# Antibody mutations at a TrmB-domain interface

The target is a transcription regulator TrmB N-terminal domain-containing protein from Archaeoglobaceae.

Target sequence: MNCETILECFYGINDSDAQIYRLLIKRNLKIEEISQILGRGENSVYKSLQKLLIAGLVVREKKVLPGGGYYYTYRSVSPGKLAEEMRRIMKEWCEKVAFTINEFEEKFGGD

Starting antibody Fv, numbered sequentially along each chain: VH: QVQLVQSGAEVKKPGSSVKVSCKASGGSIYDLKISWVRQAPGQGLEWMGGILQLADHTNYAQKFQGRVTITADESSAYMELSSLRSEDTAVYYCATQELIEGVLTTLYWGQGTLVTVSS VL: DIQMTQSPSTLSASVGDRVTITCRASQNINNHLAWYQQKPGKAPNLLIYKASNLHTGVPSRFSGSGSGTEFTLTISSLQPDDLATYYCQQSYNLSTFGQGTKVEVK

Co-folded model of the target and the binder:
């Protein structure tokens, strides 16, 4: 296993995606602001945010401008909520594995 | 709002390294973006790099890439400059960078640390 | 890295004069520009952020304008307390300071 953090291992994101997740724990930011803080191009930030949104690590909020346009701000799902979800997934996985082990024994464990 | 206190002046020989510290009074710097800026005698300000520990993020000006290392713990940031030369004689500042109305802005400065490089 | 060029390097003016300092970026930096005042032996102080916004506590005789690649700091009526060196700083990509403008009294 070549992942270095629980986020990489569990959610399949890379280091640069994880930087954005960490930045957004205490901040609610638009793409331009993330780009400034991390020194990354806006297109690169956008791509990372799409991965984080799909993985359920980040949420976004639409902000409507008085003139009729809009933009999004992004913030991270709290580490506490992620830990709770990871524990639930691990429990479900252990239950499924235990069930599969029992089926293996029943099918092939004849004397 | 944030007070940054830096380590004391240092005298160094060419070829050595220096490590300057920067501490936030009464608080953590873990979620603050801290940058380092130097000023040689009679010269202008020169941005060196910065760190945001929360995001596990560092960046460096191209000029200093490879010679400067910026690190932090929860209370302090550190700047280490290696392979010192006489041209590195300067006052070294740490400072906070914050978004103000959506634009990253350098706001609170430490008092500066004089590093003198002489043989 | 983005280059920031200030002019002039040194400026002599009388108390009451209108003083103008310019800063040019080597590429478009939108409004990601700040101005700082530095007095001898002291750390710089923020004057203007976002190209034109006055920082809290800064006298109203200071103003900033510009966007893109050309920016101006103006002191409408120079006071003795304004004798200092002034720097622009871009924060659009990494960060870069201009070389500074020293303001002196005639």
């Amino acid at each position: 296993m070549n992942c270095e953090t629980i986020l990489e291992c569990f959610y399949g994101i890379n280091d640069s995606d994880a930087q954005i997740y960490r930045l957004l724990i205490k901040r609610n930011l638009k793409i331009e602001e993330i780009s400034q803080i991390l020194g990354r191009g806006e297109n690169s930030v956008y791509k990372s945010l799409q991965k984080l949104l799909i993985a359920g690590l980040v949420v976004r909020e639409k902000k409507v401008l008085p003139g009729g346009g809009y933009y999004y701000t992004y913030r991270s799902v709290s580490p506490g909520k992620l830990a709770e979800e990871m524990r639930r997934i691990m429990k479900e996985w252990c239950e499924k594995v235990a069930f599969t082990i029992n089926e293996f024994e029943e099918k092939f464990g004849g004397d | 709002q944030v007070q940054l206190v830096q380590s004391g002046a240092e005298v160094k020989k060419p070829g050595s390294s220096v490590k300057v510290s920067c501490k936030a009074s009464g608080g953590s710097i873990y979620d603050l973006k801290i940058s380092w800026v130097r000023q040689a005698p009679g010269q202008g300000l020169e941005w060196m790099g910065g760190i945001l520990q929360l995001a596990d993020h560092t960046n460096y000006a191209q000029k200093f890439q490879g010679r400067v290392t910026i690190t932090a713990d929860e209370s302090s940031a550190y700047m280490e400059l290696s392979s010192l030369r006489s041209e590195d004689t300067a006052v070294y500042y740490c400072a906070t960078q914050e978004l103000i109305e959506g634009v990253l802005t350098t706001l609170y400065w430490g008092q500066g640390t004089l590093v003198t490089v002489s043989s | 890295d983005i280059q920031m060029t200030q002019s002039p390097s040194t400026l002599s003016a009388s108390v009451g004069d209108r003083v103008t300092i310019t800063c040019r970026a080597s590429q478009n930096i939108n409004n990601h520009l700040a101005w700082y005042q530095q007095k001898p032996g002291k750390a710089p102080n923020l004057l203007i952020y976002k190209a034109s916004n006055l920082h809290t506590g800064v006298p109203s005789r200071f103003s900033g304008s510009g966007s893109g690649t050309e920016f101006t700091l103006t002191i409408s009526s120079l006071q003795p307390d304004d004798l200092a060196t002034y720097y622009c700083q871009q924060s659009y990509n990494l960060s870069t300071f201009g070389q500074g403008t020293k303001v002196e009294v005639k």

All structures and binding outcomes here are computed predictions, not measurements.

## The third heavy-chain loop and target Gln36

Heavy-chain Gly102 makes a backbone hydrogen bond to target Gln36. What is the predicted consequence of glycine 102 to leucine for target engagement?

Probably much weaker engagement. The complex cannot be modelled reliably, perhaps because the loop depends on glycine's small size or backbone freedom. The starting design remains the incumbent, the parent of every variant until one surpasses it.

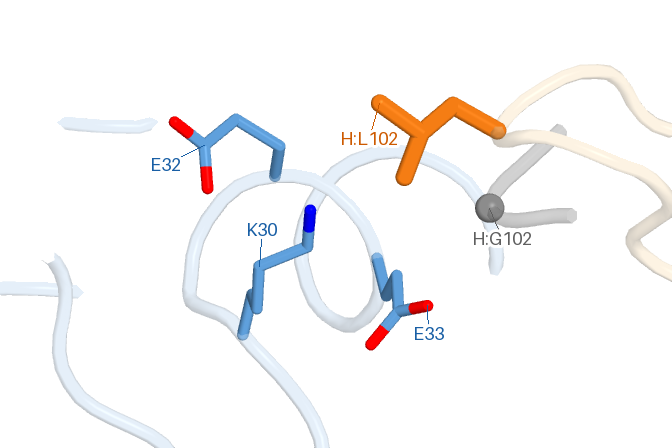
Heavy-chain glycine 102 to leucine, with the old side chain gray, the new one orange, and target Lys30, Glu32 and Glu33 blue. Only one of the repeated predictions is pictured each time, with dashes for its possible hydrogen bonds; the text goes by what most predictions agree on, which may be fewer bonds.

A variant combines heavy-chain leucine 99 to isoleucine and glycine 102 to isoleucine with light-chain asparagine 30 to glutamine. Leu99 rests against target Glu33 and Ile37, Gly102 bonds to target Gln36, and Asn30 has no stable contact. Is this likely to strengthen binding?

No, binding is predicted to weaken greatly. No dependable binding arrangement emerges. Losing glycine again is a plausible cause, though the other mutations may contribute.

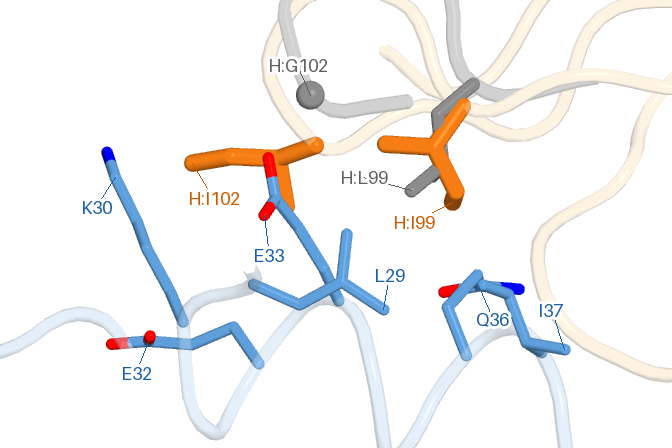
Heavy-chain leucine 99 and glycine 102, each to isoleucine, beside target Glu33, Gln36 and Ile37.

Heavy-chain Gly102 and light-chain His32 both contact target Gln36. How would you characterise the binding outcome of glycine 102 to tyrosine with histidine 32 to asparagine?

Severely impaired binding is predicted. Tyr102 keeps the backbone bond and lies against target Lys30 and Glu33, while Asn32 only grazes target Gln36. The added contacts may not repay loop strain or the lost histidine packing.

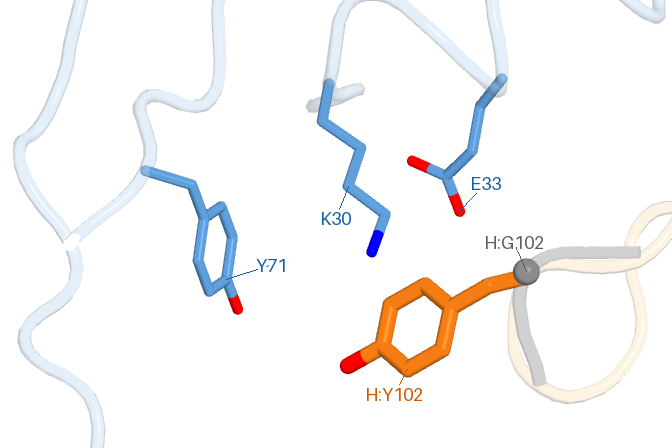
Heavy-chain glycine 102 to tyrosine, with target Lys30, Glu33 and Tyr71.

## Around target Arg27 and Gln36

Heavy-chain Leu52 brushes target Leu23, Arg27 and Ile37. Light-chain His32 meets target Gln36, while light-chain Asn30 lacks a regular partner. What would leucine 52 to arginine, asparagine 30 to serine and histidine 32 to lysine do to engagement?

Predicted engagement falls sharply, and the antibody's placement becomes uncertain. Arginine may be unwelcome between hydrophobic residues and the target's positive Arg27, but its effect is not isolated.

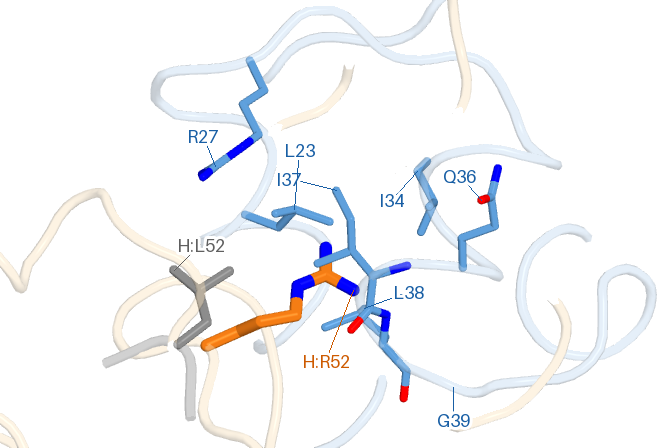
Heavy-chain leucine 52 to arginine, overlaid on the earlier pose near target Leu23, Arg27 and Ile37.

Heavy-chain Asp31 forms a salt bridge with target Lys26 and a backbone bond to Arg27. Heavy-chain Leu54 skims that patch, and Leu99 covers target Glu33 and Ile37. Are aspartate 31 to arginine, leucine 54 to isoleucine and leucine 99 to proline likely to strengthen binding?

No, far weaker binding is expected, with no trustworthy model of the complex. The reversed charge could repel target Lys26, and proline could distort the third loop.

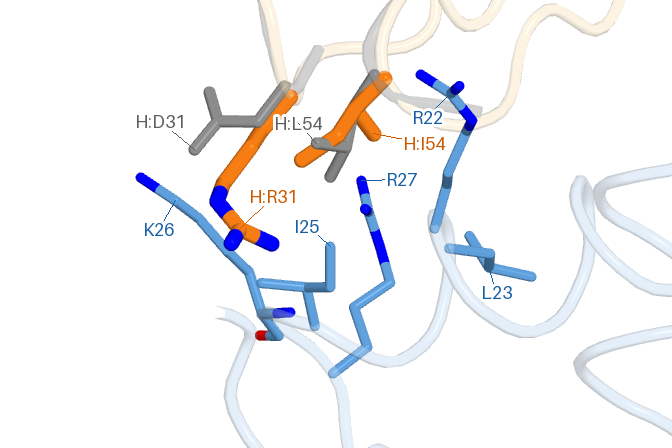
Heavy-chain aspartate 31 to arginine and leucine 54 to isoleucine, overlaid on the earlier pose near target Lys26 and Arg27.

Heavy-chain Gln53 makes no consistent contact, whereas light-chain His32 leans on target Gln36. How does binding fare with glutamine 53 to arginine and histidine 32 to tyrosine?

Predicted binding improves, and both mutations enter the new incumbent. Tyr32 still leans on target Gln36 and Arg53 finds no lasting partner, so the contacts do not explain the gain.

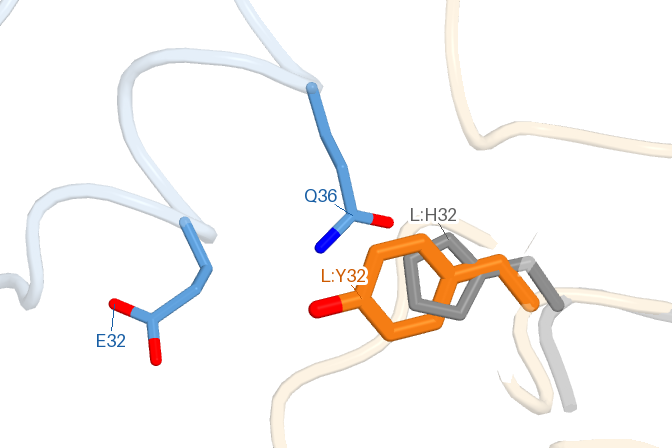
Light-chain histidine 32 to tyrosine, with target Glu32 and Gln36.

## The second heavy-chain loop

Heavy-chain Asp56 and Gly102 make backbone hydrogen bonds to target Gln19 and Gln36, respectively. What follows for engagement from aspartate 56 to glutamate with glycine 102 to tryptophan?

Much weaker engagement is predicted. Both bonds survive, Glu56 gains a salt bridge with target Arg22, and Trp102 contacts target Lys30 and Glu33. These contacts do not explain the loss, although the earlier variants cast suspicion on replacing glycine.

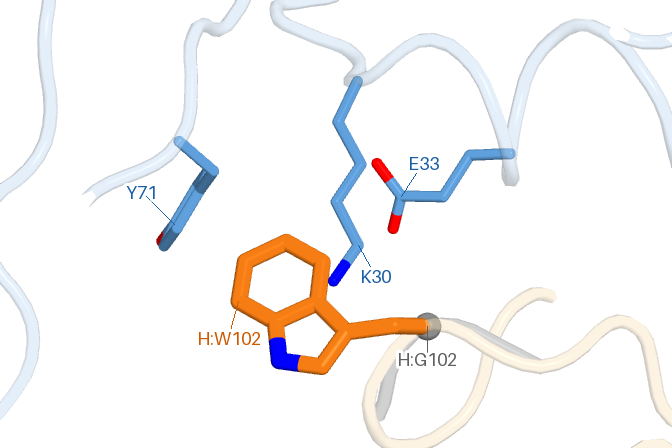
Heavy-chain glycine 102 to tryptophan, with target Lys30, Glu33 and Tyr71.

Heavy-chain Asn59 lightly contacts target Ile37, Leu38 and Gly39. Is asparagine 59 to lysine likely to strengthen binding?

No, predicted binding weakens. Lys59 grazes only target Leu38, although heavy-chain Lys33 gains packing against target Ile37. A long, charged side chain may suit this uncharged patch less well than a compact amide.

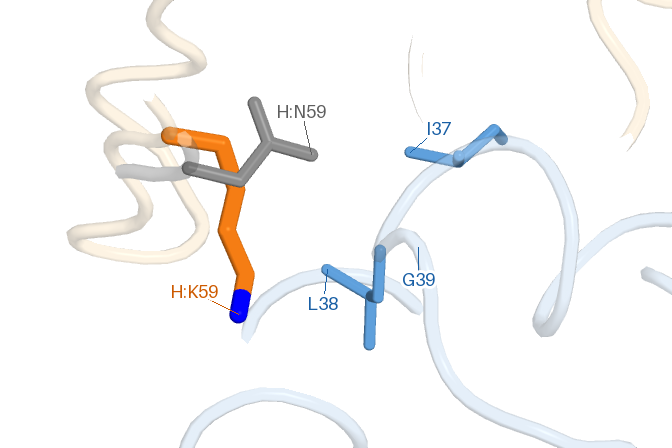
Heavy-chain asparagine 59 to lysine, with target Ile37, Leu38 and Gly39.

Heavy-chain Leu54 brushes target Arg22 and Leu23, light-chain Tyr32 rests on target Gln36, and light-chain His55 has no stable contact. What is the binding outcome of leucine 54 to glutamate, tyrosine 32 to threonine and histidine 55 to tyrosine?

Improved binding is predicted, and all three mutations are carried forward. Glu54 forms a salt bridge with target Arg27, Thr32 just reaches target Gln36, and Tyr55 remains without a partner. Heavy-chain His57 gains a hydrogen bond and packing with target Gln19, while heavy-chain Asp31 loses its bridge to target Lys26. Placing an acid beside a basic patch plausibly helps, but the credit cannot be assigned to one mutation.

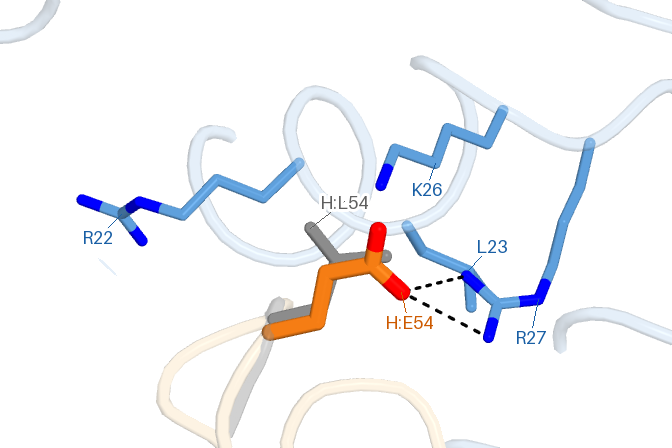
Heavy-chain leucine 54 to glutamate, with target Arg22, Leu23, Lys26 and Arg27.

Heavy-chain Glu54 pairs with target Arg27. Heavy-chain His57 nestles against target Gln19 and Leu38, hydrogen bonding to the former and to the latter's backbone. What do you predict for engagement after glutamate 54 to aspartate and histidine 57 to lysine?

Engagement is expected to be far weaker, and the bound geometry is uncertain. Aspartate may be too short for the salt bridge, and lysine may fail to reproduce histidine's hydrogen bonds.

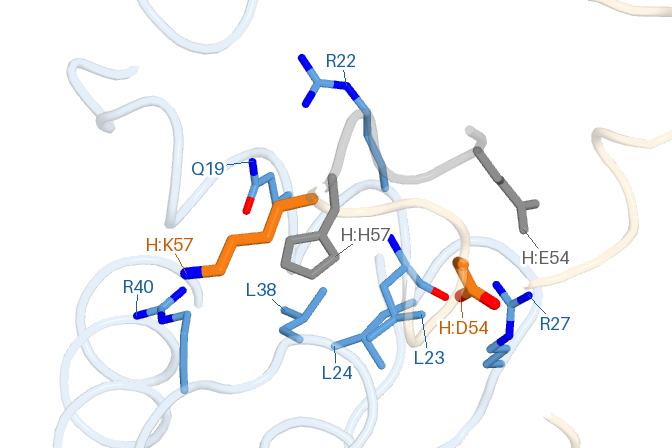
Heavy-chain glutamate 54 to aspartate and histidine 57 to lysine, overlaid on the earlier pose near target Gln19, Arg27 and Leu38.

## The third loops of both chains

Heavy-chain Leu99 lies against target Glu33 and Ile37, and light-chain Ser91 skims target Gln36. Are leucine 99 to lysine and serine 91 to histidine likely to strengthen binding?

No, computed binding drops steeply, leaving no convincing docked structure. Lysine might seem a match for target Glu33, but leucine's hydrophobic fit against target Ile37 may matter more. The larger His91 could also interfere.

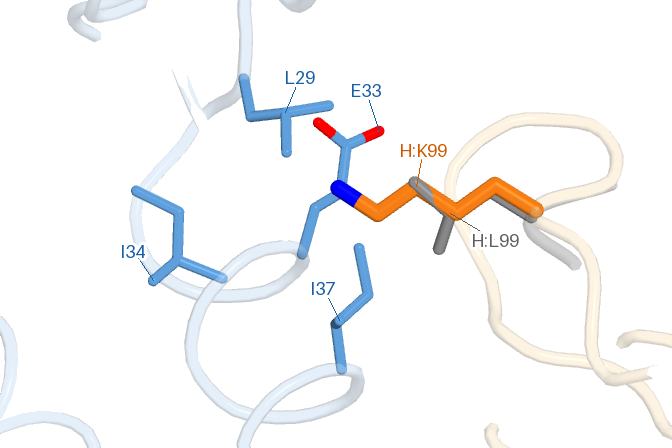
Heavy-chain leucine 99 to lysine, overlaid on the earlier pose near target Glu33 and Ile37.

Heavy-chain Leu104 presses against target Gln36 and Ile37, with a backbone bond to Gln36, which heavy-chain Val103 grazes. Light-chain Tyr92 brushes target Ser35, Gln36 and Glu42. How would you characterise binding after valine 103 to phenylalanine, leucine 104 to glutamine and tyrosine 92 to aspartate?

Predicted binding is greatly impaired, and new contacts cannot be assigned reliably. Polar glutamine may sacrifice hydrophobic packing, phenylalanine may crowd the loop, and aspartate may repel target Glu42.

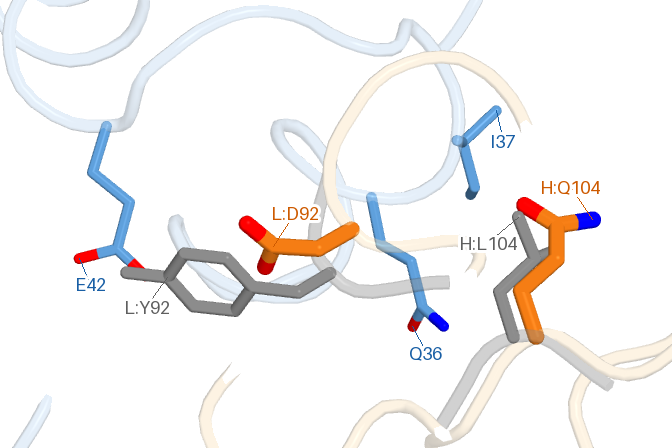
Heavy-chain leucine 104 to glutamine and light-chain tyrosine 92 to aspartate, with target Gln36, Ile37 and Glu42.

## Heavy-chain aspartates and leucines

In the incumbent, heavy-chain Asp31 makes a backbone hydrogen bond to target Arg27. What consequence would aspartate 31 to glutamate have for engagement?

Essentially no change is predicted, so Asp31 stays. Glu31 keeps the bond and forms a salt bridge with target Lys26, while heavy-chain Ala55 gains a backbone bond to target Arg22. The cost of ordering a longer side chain may offset these gains.

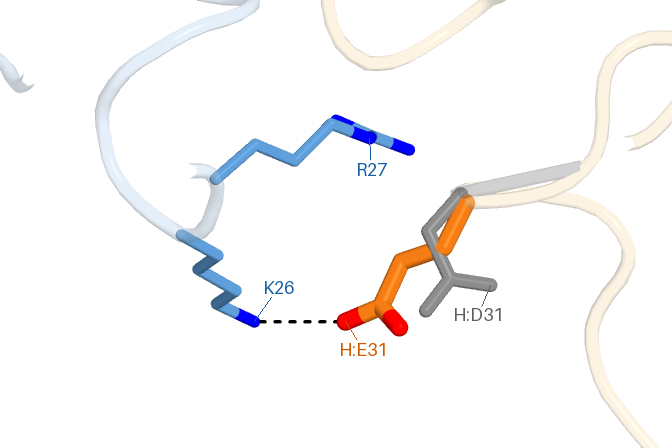
Heavy-chain aspartate 31 to glutamate, with target Lys26 and Arg27.

Heavy-chain Leu99 and Leu104 together cover target Glu33, Gln36 and Ile37, while light-chain Asn93 just reaches target Gly39 and Arg40. Are leucine 99 to glycine, leucine 104 to arginine and asparagine 93 to arginine likely to strengthen binding?

No, a large loss is predicted, without a credible bound arrangement. Removing both leucines probably strips hydrophobic cover from target Ile37, and Arg93 may face repulsion from target Arg40.

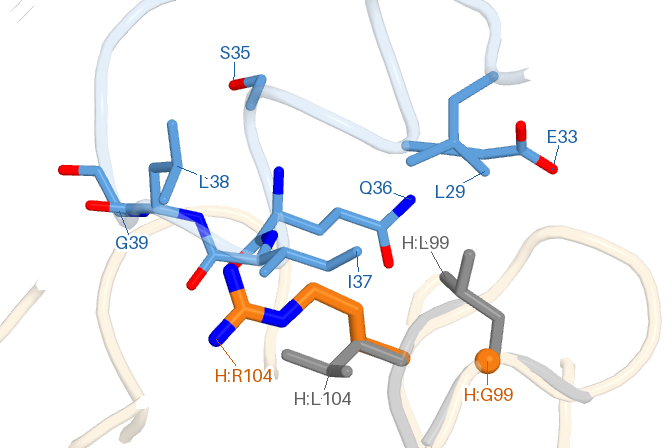
Heavy-chain leucine 104 to arginine and leucine 99 to glycine, overlaid on the earlier pose near target Glu33, Gln36 and Ile37.

Heavy-chain Asp56 bonds to target Gln19, touches target Arg22 and sits near the target's like-charged Asp15. Heavy-chain Leu99 meets target Glu33 and Ile37, and heavy-chain Val103 skims target Gln36. How does binding fare with aspartate 56 to arginine, leucine 99 to glutamine and valine 103 to leucine?

Modelled binding is severely impaired, and the antibody's position is unresolved. Arginine may trade repulsion from target Asp15 for repulsion from target Arg22, while the loss of Leu99 is again suspect.

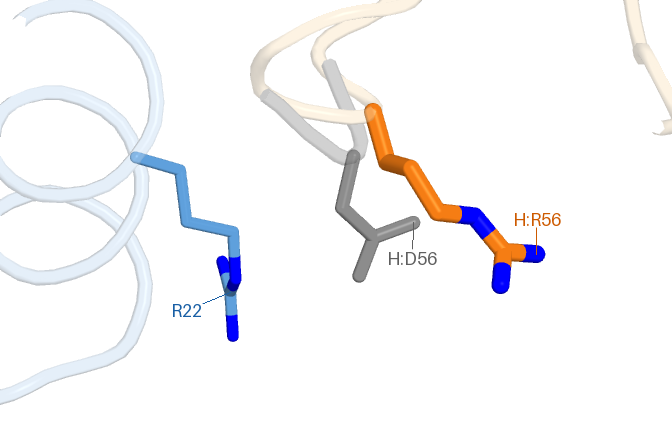
Heavy-chain aspartate 56 to arginine, overlaid on the earlier pose beside target Arg22.

## Around target Gln36 and Gln19

Light-chain Thr32, Ser91 and Tyr92 all graze target Gln36, with Tyr92 also brushing target Ser35 and Glu42. What would threonine 32 to asparagine, serine 91 to glycine and tyrosine 92 to aspartate do to engagement?

Weaker engagement is predicted. All three replacements graze only target Gln36. Heavy-chain Ala55 gains a backbone bond to target Arg22, but heavy-chain His57 loses its hold on target Gln19, suggesting that light-chain mutations can shift contacts across the interface.

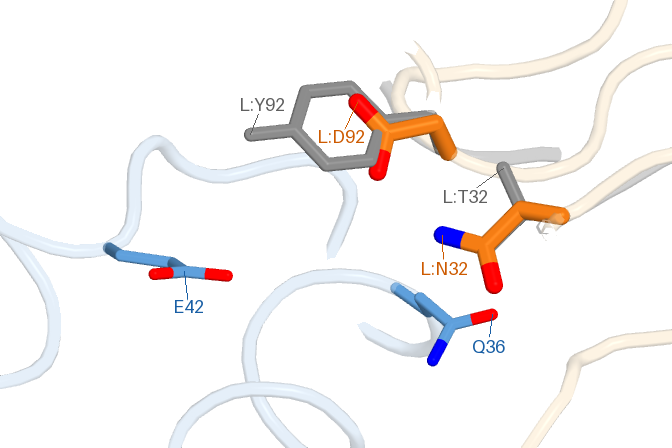
Light-chain tyrosine 92 to aspartate and threonine 32 to asparagine, with target Gln36 and Glu42.

Heavy-chain His57 fits against target Gln19 and Leu38, hydrogen bonding to Gln19 and the Leu38 backbone. Is histidine 57 to asparagine likely to strengthen binding?

Yes, stronger binding is predicted, and this variant becomes the incumbent. Asn57 preserves all those contacts, and heavy-chain Lys33 gains packing against target Ile37. The smaller amide may supply the same hydrogen bonds while allowing a closer fit.

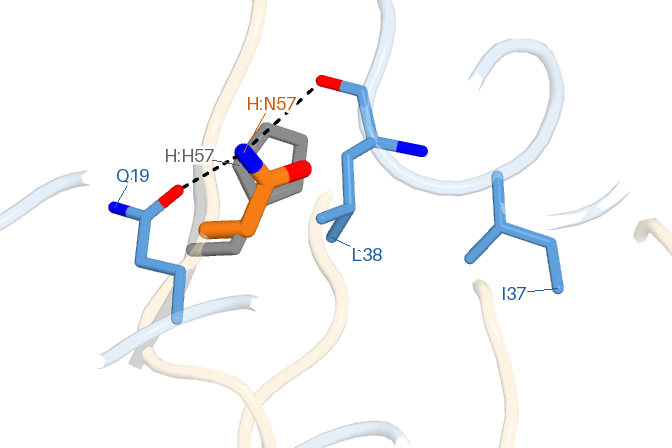
Heavy-chain histidine 57 to asparagine, with target Gln19, Ile37 and Leu38.

Light-chain Ser91 makes only glancing contact with target Gln36. How would you characterise the binding outcome of serine 91 to arginine?

Impaired binding is predicted, so serine stays. Arg91 also merely grazes target Gln36, so it probably adds bulk and charge without a compensating partner.

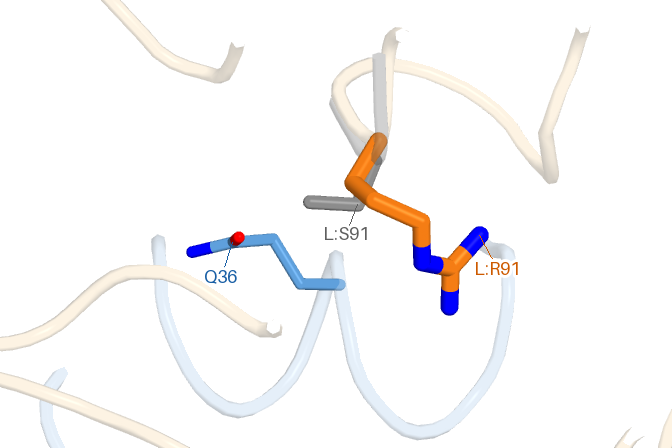
Light-chain serine 91 to arginine, beside target Gln36.

## The whole interface

The best design carries heavy-chain glutamine 53 to arginine, leucine 54 to glutamate and histidine 57 to asparagine, plus light-chain histidine 32 to threonine (by way of tyrosine) and histidine 55 to tyrosine. Its interface is modelled with confidence, and its predicted binding is far better than the starting design's.

Final sequence: VH: QVQLVQSGAEVKKPGSSVKVSCKASGGSIYDLKISWVRQAPGQGLEWMGGILREADNTNYAQKFQGRVTITADESSAYMELSSLRSEDTAVYYCATQELIEGVLTTLYWGQGTLVTVSS VL: DIQMTQSPSTLSASVGDRVTITCRASQNINNTLAWYQQKPGKAPNLLIYKASNLYTGVPSRFSGSGSGTEFTLTISSLQPDDLATYYCQQSYNLSTFGQGTKVEVK

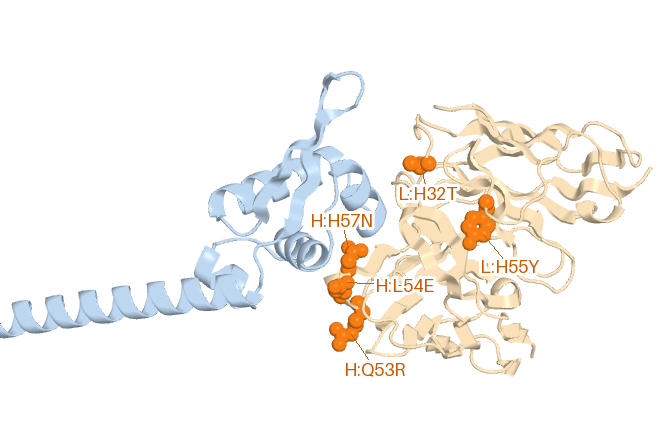
The final complex, with the target pale blue, the antibody pale orange, and side chains that differ from the start as orange spheres.

The predictions favor acidic side chains facing the target's basic patch. In the final model, heavy-chain Asp31 pairs with target Lys26, Glu54 with target Lys26 and Arg27, and Asp56 with target Arg22. Glutamate serves about equally well at heavy-chain position 31. Nearby, small heavy-chain Ala55 fits against target Leu23, and a compact amide at heavy-chain position 57 bonds to target Gln19 and the Leu38 backbone.

Around target Gln36 and Ile37, they favor hydrophobic leucines at heavy-chain positions 99 and 104 and glycine at 102, although the leucines are only ever replaced alongside other mutations. Heavy-chain Lys33 bonds to the backbone of target Ile37, and light-chain Leu94 rests on target Gly39.

The predictions disfavor bulky replacements for heavy-chain Gly102, even those that add contacts, as well as lysine at heavy-chain position 59 and arginine at light-chain position 91. On the less direct evidence of combined mutations, they also argue against disturbing the two leucines or aiming positive charge at the target's basic patch.